# A nanobody against a TlpA family disulfide reductase

A tyrosine lies midway along a strand at the heart of this binding site, with a valine before it and a threonine, a histidine and an isoleucine after it. The strand belongs to a TlpA family protein disulfide reductase from Membranihabitans, whose sequence here may represent a single domain. The binder was a nanobody of 125 residues. All structures and outcomes below were computed rather than measured, so the effects are plausible predictions that await experiment.

Target sequence: MKLLLGCILTVFMIGWSYGQSLPLHQIDLKGMKGERTTMDKILPEGKNVILSFWATWCGPCKKELDAIQEKYEAWQNKYNVELIAISTDNARTAGRVKAMVKQYKWPYAVYQDMEDQSKQIFNYESIPFTAVLDAQGNLVYTHIGYSNGDEKLLEKALAKLP

Starting nanobody: QVQLVETGGGLVQAGGSLRLSCAASGRSFSDYPIAWFRQAPGTEREFVALIIGGIITKYADSVKGRFVISRDNDKNMAYLQMNSLKSEDTAIYYCGAAKSVLLPDGDPDPDIDYWGQGTQVTVSS

Here is the predicted structure of the unmutated complex.
Amino acid sequence: MKLLLGCILTVFMIGWSYGQSLPLHQIDLKGMKGERTTMDKILPEGKNVILSFWATWCGPCKKELDAIQEKYEAWQNKYNVELIAISTDNARTAGRVKAMVKQYKWPYAVYQDMEDQSKQIFNYESIPFTAVLDAQGNLVYTHIGYSNGDEKLLEKALAKLP
Amino acid sequence: QVQLVETGGGLVQAGGSLRLSCAASGRSFSDYPIAWFRQAPGTEREFVALIIGGIITKYADSVKGRFVISRDNDKNMAYLQMNSLKSEDTAIYYCGAAKSVLLPDGDPDPDIDYWGQGTQVTVSS
């Protein structure tokens, strides 16, 4: 009898299941003021999200974030989207993150995944890695790497959001 | 860069099974979403199945419940287990490594960076 009320409820949640794929609560993050949180808790309510996985030593990552910066306010207004930059710097390089964000004048929310938990959950090995979540938290776009102009592919994906 | 080689195709009787393999060489196979497409004569290449990491899988409606995509990143392999085969499954099957994937309400739209050469699957009635 313990069995299967949960299974029955799962069946009635079929309409919810295709929107739920990633266990974001398993990704521990540290904010720029040292606050501890998890990835599910940092998602802005009612907004689409660009997750940009980067590191201070990653040249292509910084080129991508700079390229997006030029369009970011327009994207926020047009696509109801926020970009959250997730540093993958380890403990040795994590101290450089805050200063670099200030130096580049990036307007993004920034958090640190110092333990590579996002690599396991999103299954990426290399950065830059970009993911888009819709306002319900569903994964709707992924992209590996960055070449000049790839932000146009990202914008095409944002344009397809409801 | 990634090079992909499909194996496991052949002639099979309707109702039978085949397992296709996609062997990858080169860097960072585990980074890539892997997709299977197929192309019958006179048609465009069509989406079959997609795996992102080891968790997220998507299938075309025509194969859902019959085909299973999987991967083994330690061996740089992806697989397509095809069960309950029908004559309309006859096609050249291609694996591809995607640099980006769009996941709309319908079939996924992977932007394939690297394609394999294809392997023929023929289902006799």
């Amino acid at each position: 009898m313990k069995l299967l009320l949960g299974c029955i409820l799962t069946v009635f949640m079929i309409g919810w299941s295709y929107g739920q794929s990633l266990p974001l609560h398993q990704i521990d993050l540290k904010g720029m003021k040292g606050e501890r949180t998890t990835m599910d808790k940092i998602l802005p309510e009612g907004k689409n999200v660009i997750l940009s996985f980067w590191a201070t030593w990653c040249g292509p990552c910084k080129k991508e974030l700079d390229a997006i910066q030029e369009k970011y306010e327009a994207w926020q207004n047009k696509y109801n989207v926020e970009l959250i930059a997730i540093s993958t710097d380890n403990a040795r390089t994590a101290g450089r993150v805050k200063a670099m964000v200030k130096q580049y004048k990036w307007p993004y929310a920034v958090y640190q995944d110092m333990e590579d938990q996002s690599k396991q959950i999103f299954n990426y090995e290399s950065i830059p890695f970009t993911a888009v979540l819709d306002a319900q938290g569903n994964l709707v776009y992924t992209h590996i790497g960055y070449s000049n102009g790839d932000e146009k592919l990202l914008e095409k994906a944002l344009a397809k959001l409801p | 860069q990634v090079q992909l080689v499909e194996t496991g195709g052949g002639l099979v009787q309707a109702g039978g099974s085949l397992r296709l393999s996609c062997a990858a060489s080169g860097r960072s196979f585990s980074d890539y979403p892997i997709a299977w497409f197929r192309q019958a004569p006179g048609t465009e290449r069509e989406f079959v199945a997609l795996i992102i990491g080891g968790i997220i899988t998507k299938y075309a409606d025509s194969v859902k419940g019959r085909f299973v995509i999987s991967r083994d990143n330690d061996k740089n392999m992806a697989y397509l287990q095809m069960n309950s085969l029908k004559s309309e499954d006859t096609a050249i099957y291609y694996c591809g490594a995607a640099k980006s994937v769009l996941l709309p309400d319908g079939d996924p739209d992977p932007d394939i960076d690297y394609w394999g050469q294809g392997t023929q699957v023929t289902v006799s009635s």

Residues are numbered sequentially along each chain, without an antibody numbering scheme. Each mutant was made from, and compared with, the best design up to that point, called the reference.

At the start, the nanobody's CDR3 ran alongside the target strand. Its Lys99, Val101 and Leu103 formed backbone-to-backbone hydrogen bonds with target Ile144, Thr142 and Val140, respectively. CDR1 met the target loop carrying Asn123, Glu125 and Ser126, while Ile56 in CDR2 rested against target Leu22.

## The paired strands and the neighboring loop

The mutant S100R+V101Y was strongly disfavored by the calculation. In the reference, nanobody Ser100 lay against target Tyr141 and His143, and Val101 paired with the backbone of target Thr142. The mutant could not be placed on the target with confidence. Two bulky side chains may have crowded the paired strands, although their separate effects were unknown.

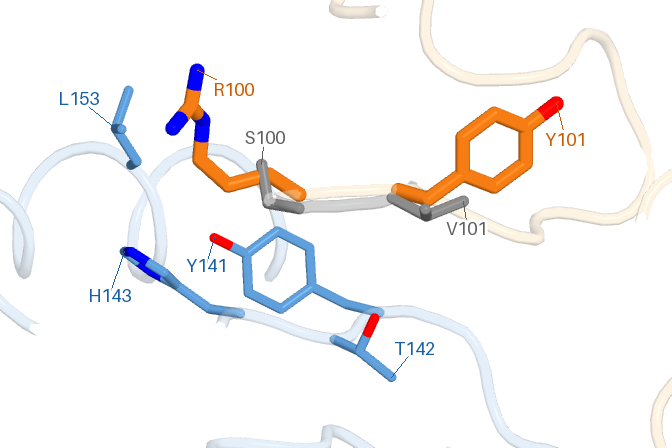
S100R+V101Y near target Tyr141, Thr142, His143 and Leu153, with old side chains in gray, new ones in orange and target residues in blue. The close-ups each come from a single predicted structure, whose polar contacts are dashed; the description keeps to bonds found in a majority of the models.

V101T alone was disfavored, though less severely. Threonine has nearly the shape of valine, with a hydroxyl replacing one methyl group, and could in principle have kept the backbone bond to target Thr142. Yet no reliable binding geometry emerged, leaving no contacts from which to explain the result.

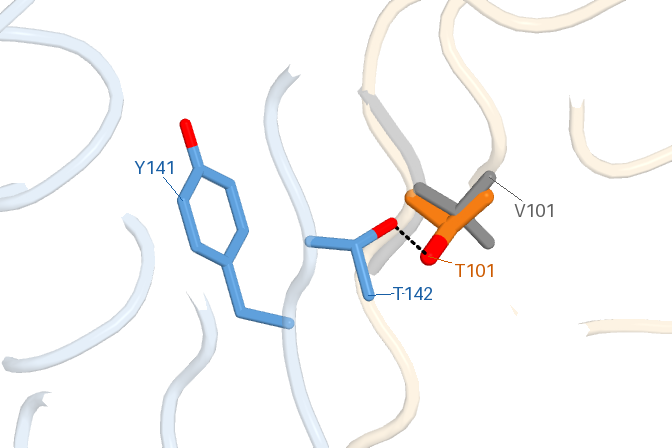
V101T beside target Tyr141 and Thr142.

In CDR1, S30D+D31F was neither favored nor disfavored. Nanobody Asp30 kept the serine's backbone hydrogen bond to target Asn123 but no longer packed against Glu125. Phe31 gave up the aspartate's hydrogen bonds to target Glu125 and Ser126 and instead lay against Asn123, Tyr124 and Glu125, while nanobody Ser28 gained a hydrogen bond to that glutamate. The new contacts apparently offset the lost ones, and the starting design remained the reference.

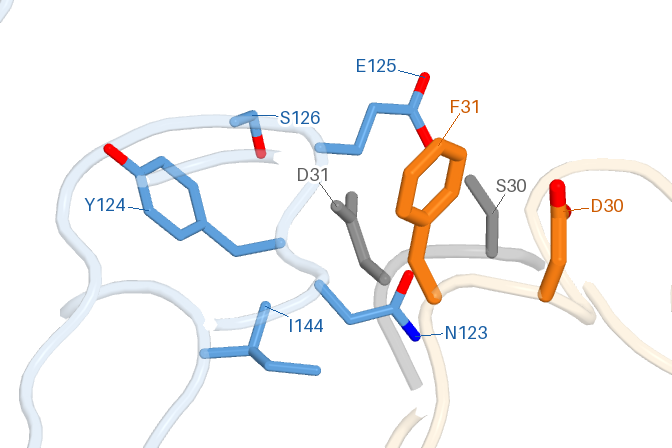
S30D+D31F with target Asn123, Tyr124, Glu125, Ser126 and Ile144.

## CDR3 side chains along the strand

The calculation strongly favored K99R+L103F. Nanobody Lys99 had contributed only its backbone bond to target Ile144. Arg99 kept that bond, packed against and hydrogen-bonded to target His143, and formed a salt bridge with Asp150 in a nearby helix. Arginine's broad, flat guanidinium group is well suited to lying against a ring while engaging a carboxylate. Phe103 preserved the leucine's contacts with target Leu139 and Val140, and its larger surface also reached Tyr141 and Thr142.

The nanobody shifted as a whole. Its Ser100 now hydrogen-bonded to target Tyr141 and His143, though it no longer packed on the histidine, and its Ile56 left target Leu22. Either mutation, or both, could have produced the gain, and this mutant became the reference.

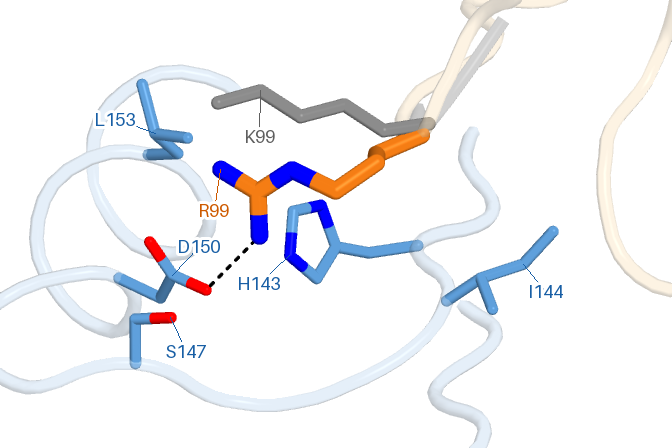
K99R with target His143, Ile144, Ser147, Asp150 and Leu153.

R99M+S100Y was heavily disfavored, and the model found no dependable position for the nanobody. Methionine could not reproduce the salt bridge from Arg99 to target Asp150. Tyrosine at nanobody position 100 put a large ring where a small hydroxyl had bonded to target Tyr141 and His143. Lost charge pairing and crowding were both plausible causes.

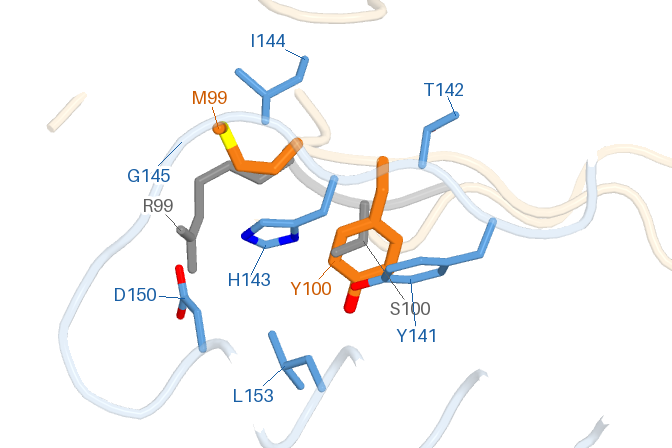
R99M+S100Y laid onto the reference pose, with target Tyr141, Thr142, His143, Ile144, Asp150 and Leu153.

L102V, too, was strongly disfavored by the calculation. Nanobody Leu102 had packed against target Tyr141, and the valine touched both Tyr141 and Lys160. Its neighbors in CDR3 suffered, however: Ser100 lost its hydrogen bond to target Tyr141, and Phe103 lost contact with target Thr142. A shorter side chain, branched close to the backbone, may have changed how the whole segment was seated.

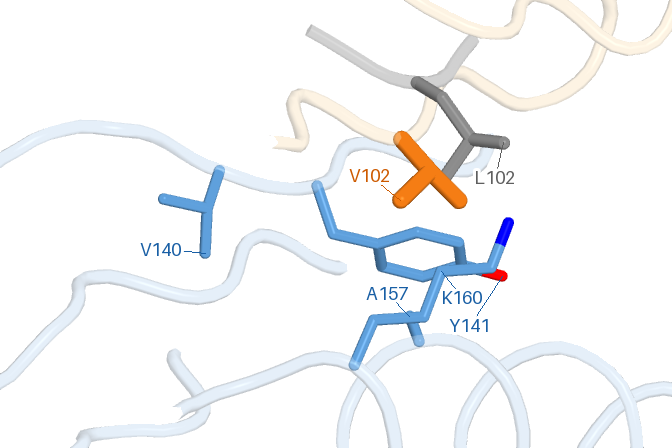
L102V among target Val140, Tyr141, Ala157 and Lys160.

With P33S+R99K, the calculation favored the reference over the mutant. Nanobody Pro33 had packed on target Ile144, which the serine only grazed. Lys99 retained the backbone bond to Ile144 but made neither the contacts with target His143 nor the salt bridge to Asp150, and nanobody Phe103 drew away from target Tyr141. Positive charge alone thus seemed insufficient at position 99, although the loss of the proline may have contributed.

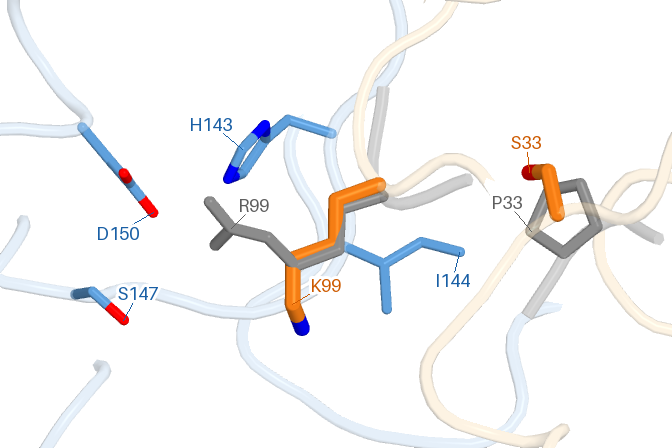
P33S+R99K with target His143, Ile144, Ser147 and Asp150.

## CDR2 and the flanks of the strand

I56R, in CDR2, was favored by the calculation. The isoleucine had by then settled against target Asn123, whereas the arginine merely brushed target Gln20. A charged side chain may be more comfortable at the edge of an interface, but the contacts did not explain the gain. Arg56 was carried forward in the new reference.

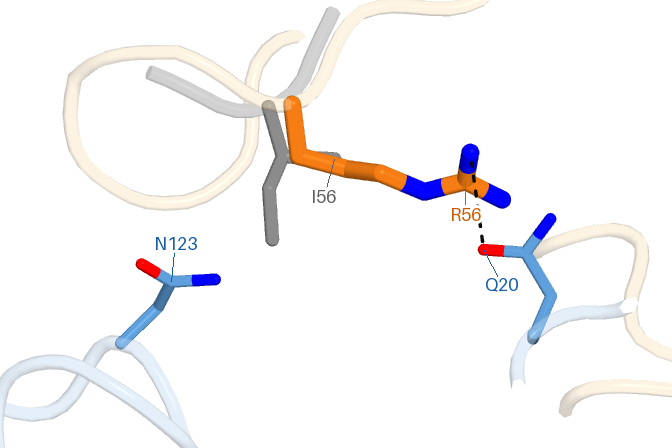
I56R with target Gln20 and Asn123.

The combination R56Q+R99L was disfavored. Nanobody Gln56 made more contact than the arginine had, packing on target Tyr18 and hydrogen-bonding to Asn123. Leu99, in contrast, kept only the backbone bond to target Ile144, giving up the packing on His143 and the salt bridge to Asp150. The added peripheral contacts probably could not make up for those losses.

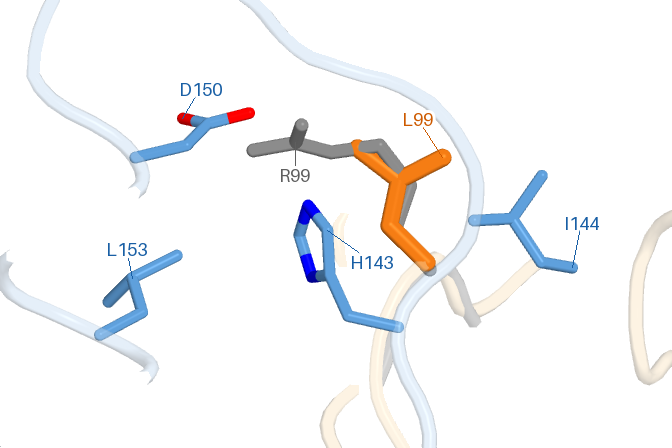
R99L with target His143, Ile144, Asp150 and Leu153.

R99N+G106T was disfavored by a wide margin and yielded no trustworthy complex. Asparagine is neutral and much shorter than arginine, so it could not replace the salt bridge to target Asp150. Nanobody Gly106 had scarcely touched target Gln20, but a branched threonine there might also have restricted the shape of CDR3.

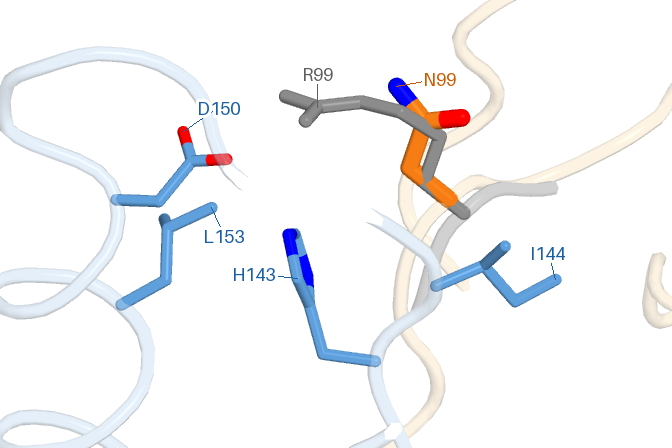
R99N with target His143, Ile144, Asp150 and Leu153.

The calculation disfavored P33W+R56N. In this reference, nanobody Pro33 only skimmed target Ile144, whereas the tryptophan spread across target Phe129, Thr142, His143 and Ile144. Asn56 traded a faint contact with target Gln20 for an equally faint one with Asn123. The nanobody moved, and its Phe103 reached target Tyr18, but its Asp31 lost both the bond to the backbone of target Ser126 and the packing on Ile144. The large indole may have gained its contacts by displacing its neighbors.

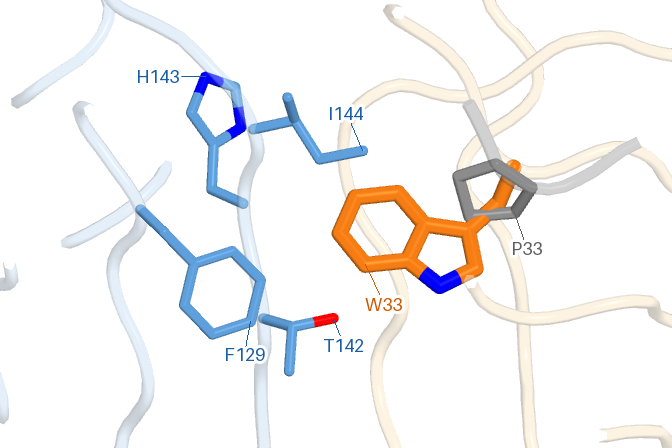
P33W against target Phe129, Thr142, His143 and Ile144.

P33A+A98L was sharply disfavored. Nanobody Pro33 and Ala98 had each lightly touched target Ile144, and neither replacement held a steady contact with the target. Arg99 in the nanobody actually gained packing and a further hydrogen bond at Ile144, so the contacts hardly accounted for so large a decline. Removing a rigid proline and enlarging an alanine at the base of CDR3 may have disturbed the support of the loops.

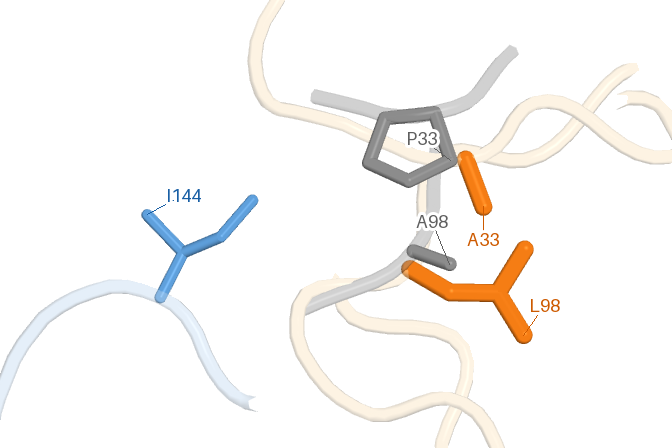
P33A+A98L beside target Ile144.

For G106Q, the calculation showed no clear preference. The glutamine replaced the glycine's marginal contact with target Gln20 by a hydrogen bond to the backbone of target Leu139. Such a bond may gain little when it displaces water and pins down a flexible side chain. The reference kept Gly106.

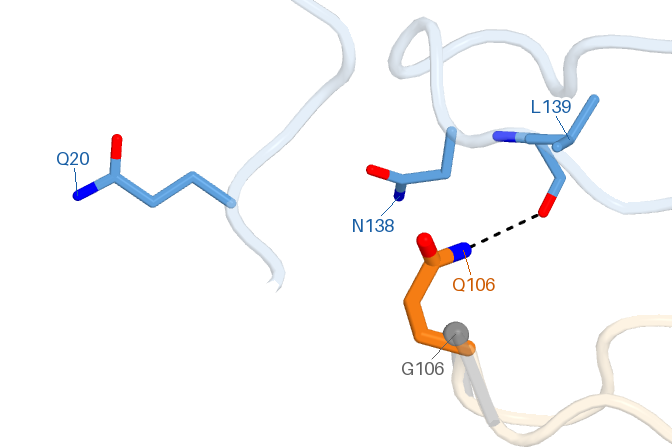
G106Q with target Gln20, Asn138 and Leu139.

D31M+R56N was likewise neither favored nor disfavored. Nanobody Met31 still packed on target Ile144 but lacked the aspartate's hydrogen bonds to Ser126. Asn56 this time lay against target Trp16 and Tyr18 and hydrogen-bonded to Asn123. The two changes may have canceled, or both may have mattered little, and neither was retained.

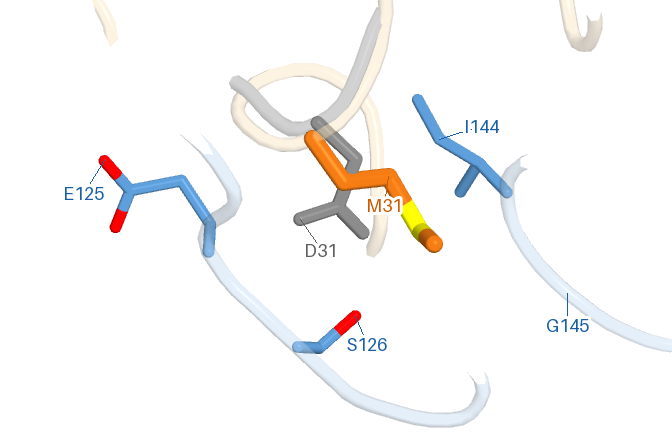
D31M with target Glu125, Ser126, Ile144 and Gly145.

## The middle of CDR3

S100P was strongly disfavored by the calculation, which gave no credible placement for the mutant. Nanobody Ser100 had packed on target Tyr141 and hydrogen-bonded to both Tyr141 and His143. Proline has no hydroxyl or backbone NH, and its ring fits poorly into a regular strand. It probably removed those bonds and also distorted the pairing on either side.

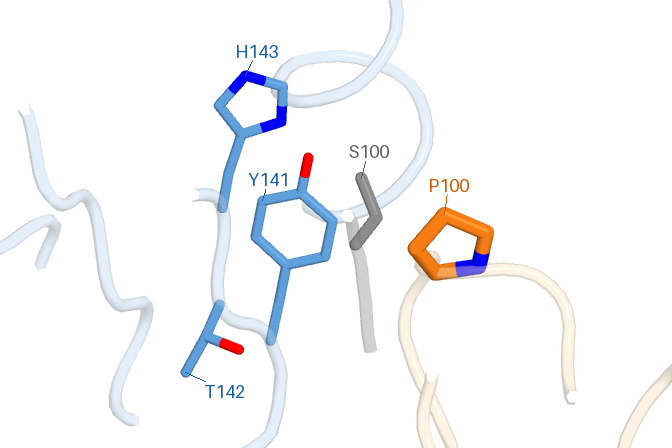
S100P with target Tyr141, Thr142 and His143.

The calculation favored V101T+L102F. Nanobody Thr101 kept the backbone bond to target Thr142, and Phe102 lay against target Tyr141, Ala157 and Lys160, just as the leucine had in this reference. Nanobody Tyr32 also gained packing on target Ile144. The aromatic ring may have filled the space between strand and helix more fully. V101T had been disfavored alone in the starting design, but the background had since changed, so neither mutation could be given sole credit. Both were kept.

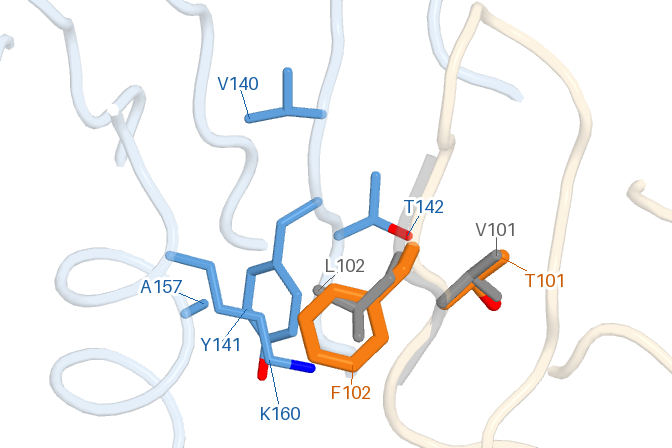
V101T+L102F among target Val140, Tyr141, Thr142, Ala157 and Lys160.

## What this target wants from a binder

The best design overall was I56R+K99R+V101T+L102F+L103F. The calculation strongly favored it over the starting nanobody and modelled its interface with confidence.

Final nanobody: QVQLVETGGGLVQAGGSLRLSCAASGRSFSDYPIAWFRQAPGTEREFVALIIGGIRTKYADSVKGRFVISRDNDKNMAYLQMNSLKSEDTAIYYCGAARSTFFPDGDPDPDIDYWGQGTQVTVSS

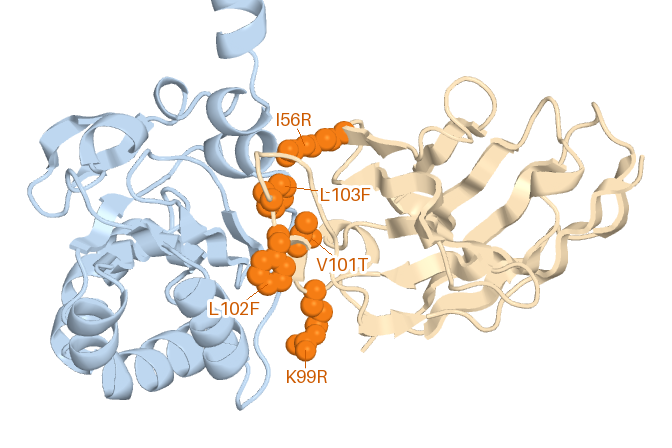
The final complex, with the target in pale blue, the nanobody in pale orange and side chains that differ from the start as orange spheres.

The predictions favored a CDR3 that paired through nanobody positions 99, 101 and 103 with the backbone of target Ile144, Thr142 and Val140. At position 99 they favored arginine, which reached target His143 and Asp150; every mutant that replaced it was disfavored, though each also carried another mutation. Position 100 suited a small serine able to hydrogen-bond to target Tyr141 and His143. The best design had threonine at 101, whose merit on its own remained uncertain, and phenylalanines at 102 and 103, covering the target from Leu139 to Thr142 and extending to Ala157 and Lys160.

Around this core, the predictions favored keeping nanobody Pro33 and Ala98 beside target Ile144, and arginine over isoleucine at position 56. Nanobody positions 30, 31 and 106 tolerated some changes without benefit. The changes to avoid, according to the model, were proline at 100, valine at 102 and, less certainly because they were tested only in pairs, bulky residues at 33, 98 or 100. Extra contacts at the rim were not enough by themselves to make a design favored.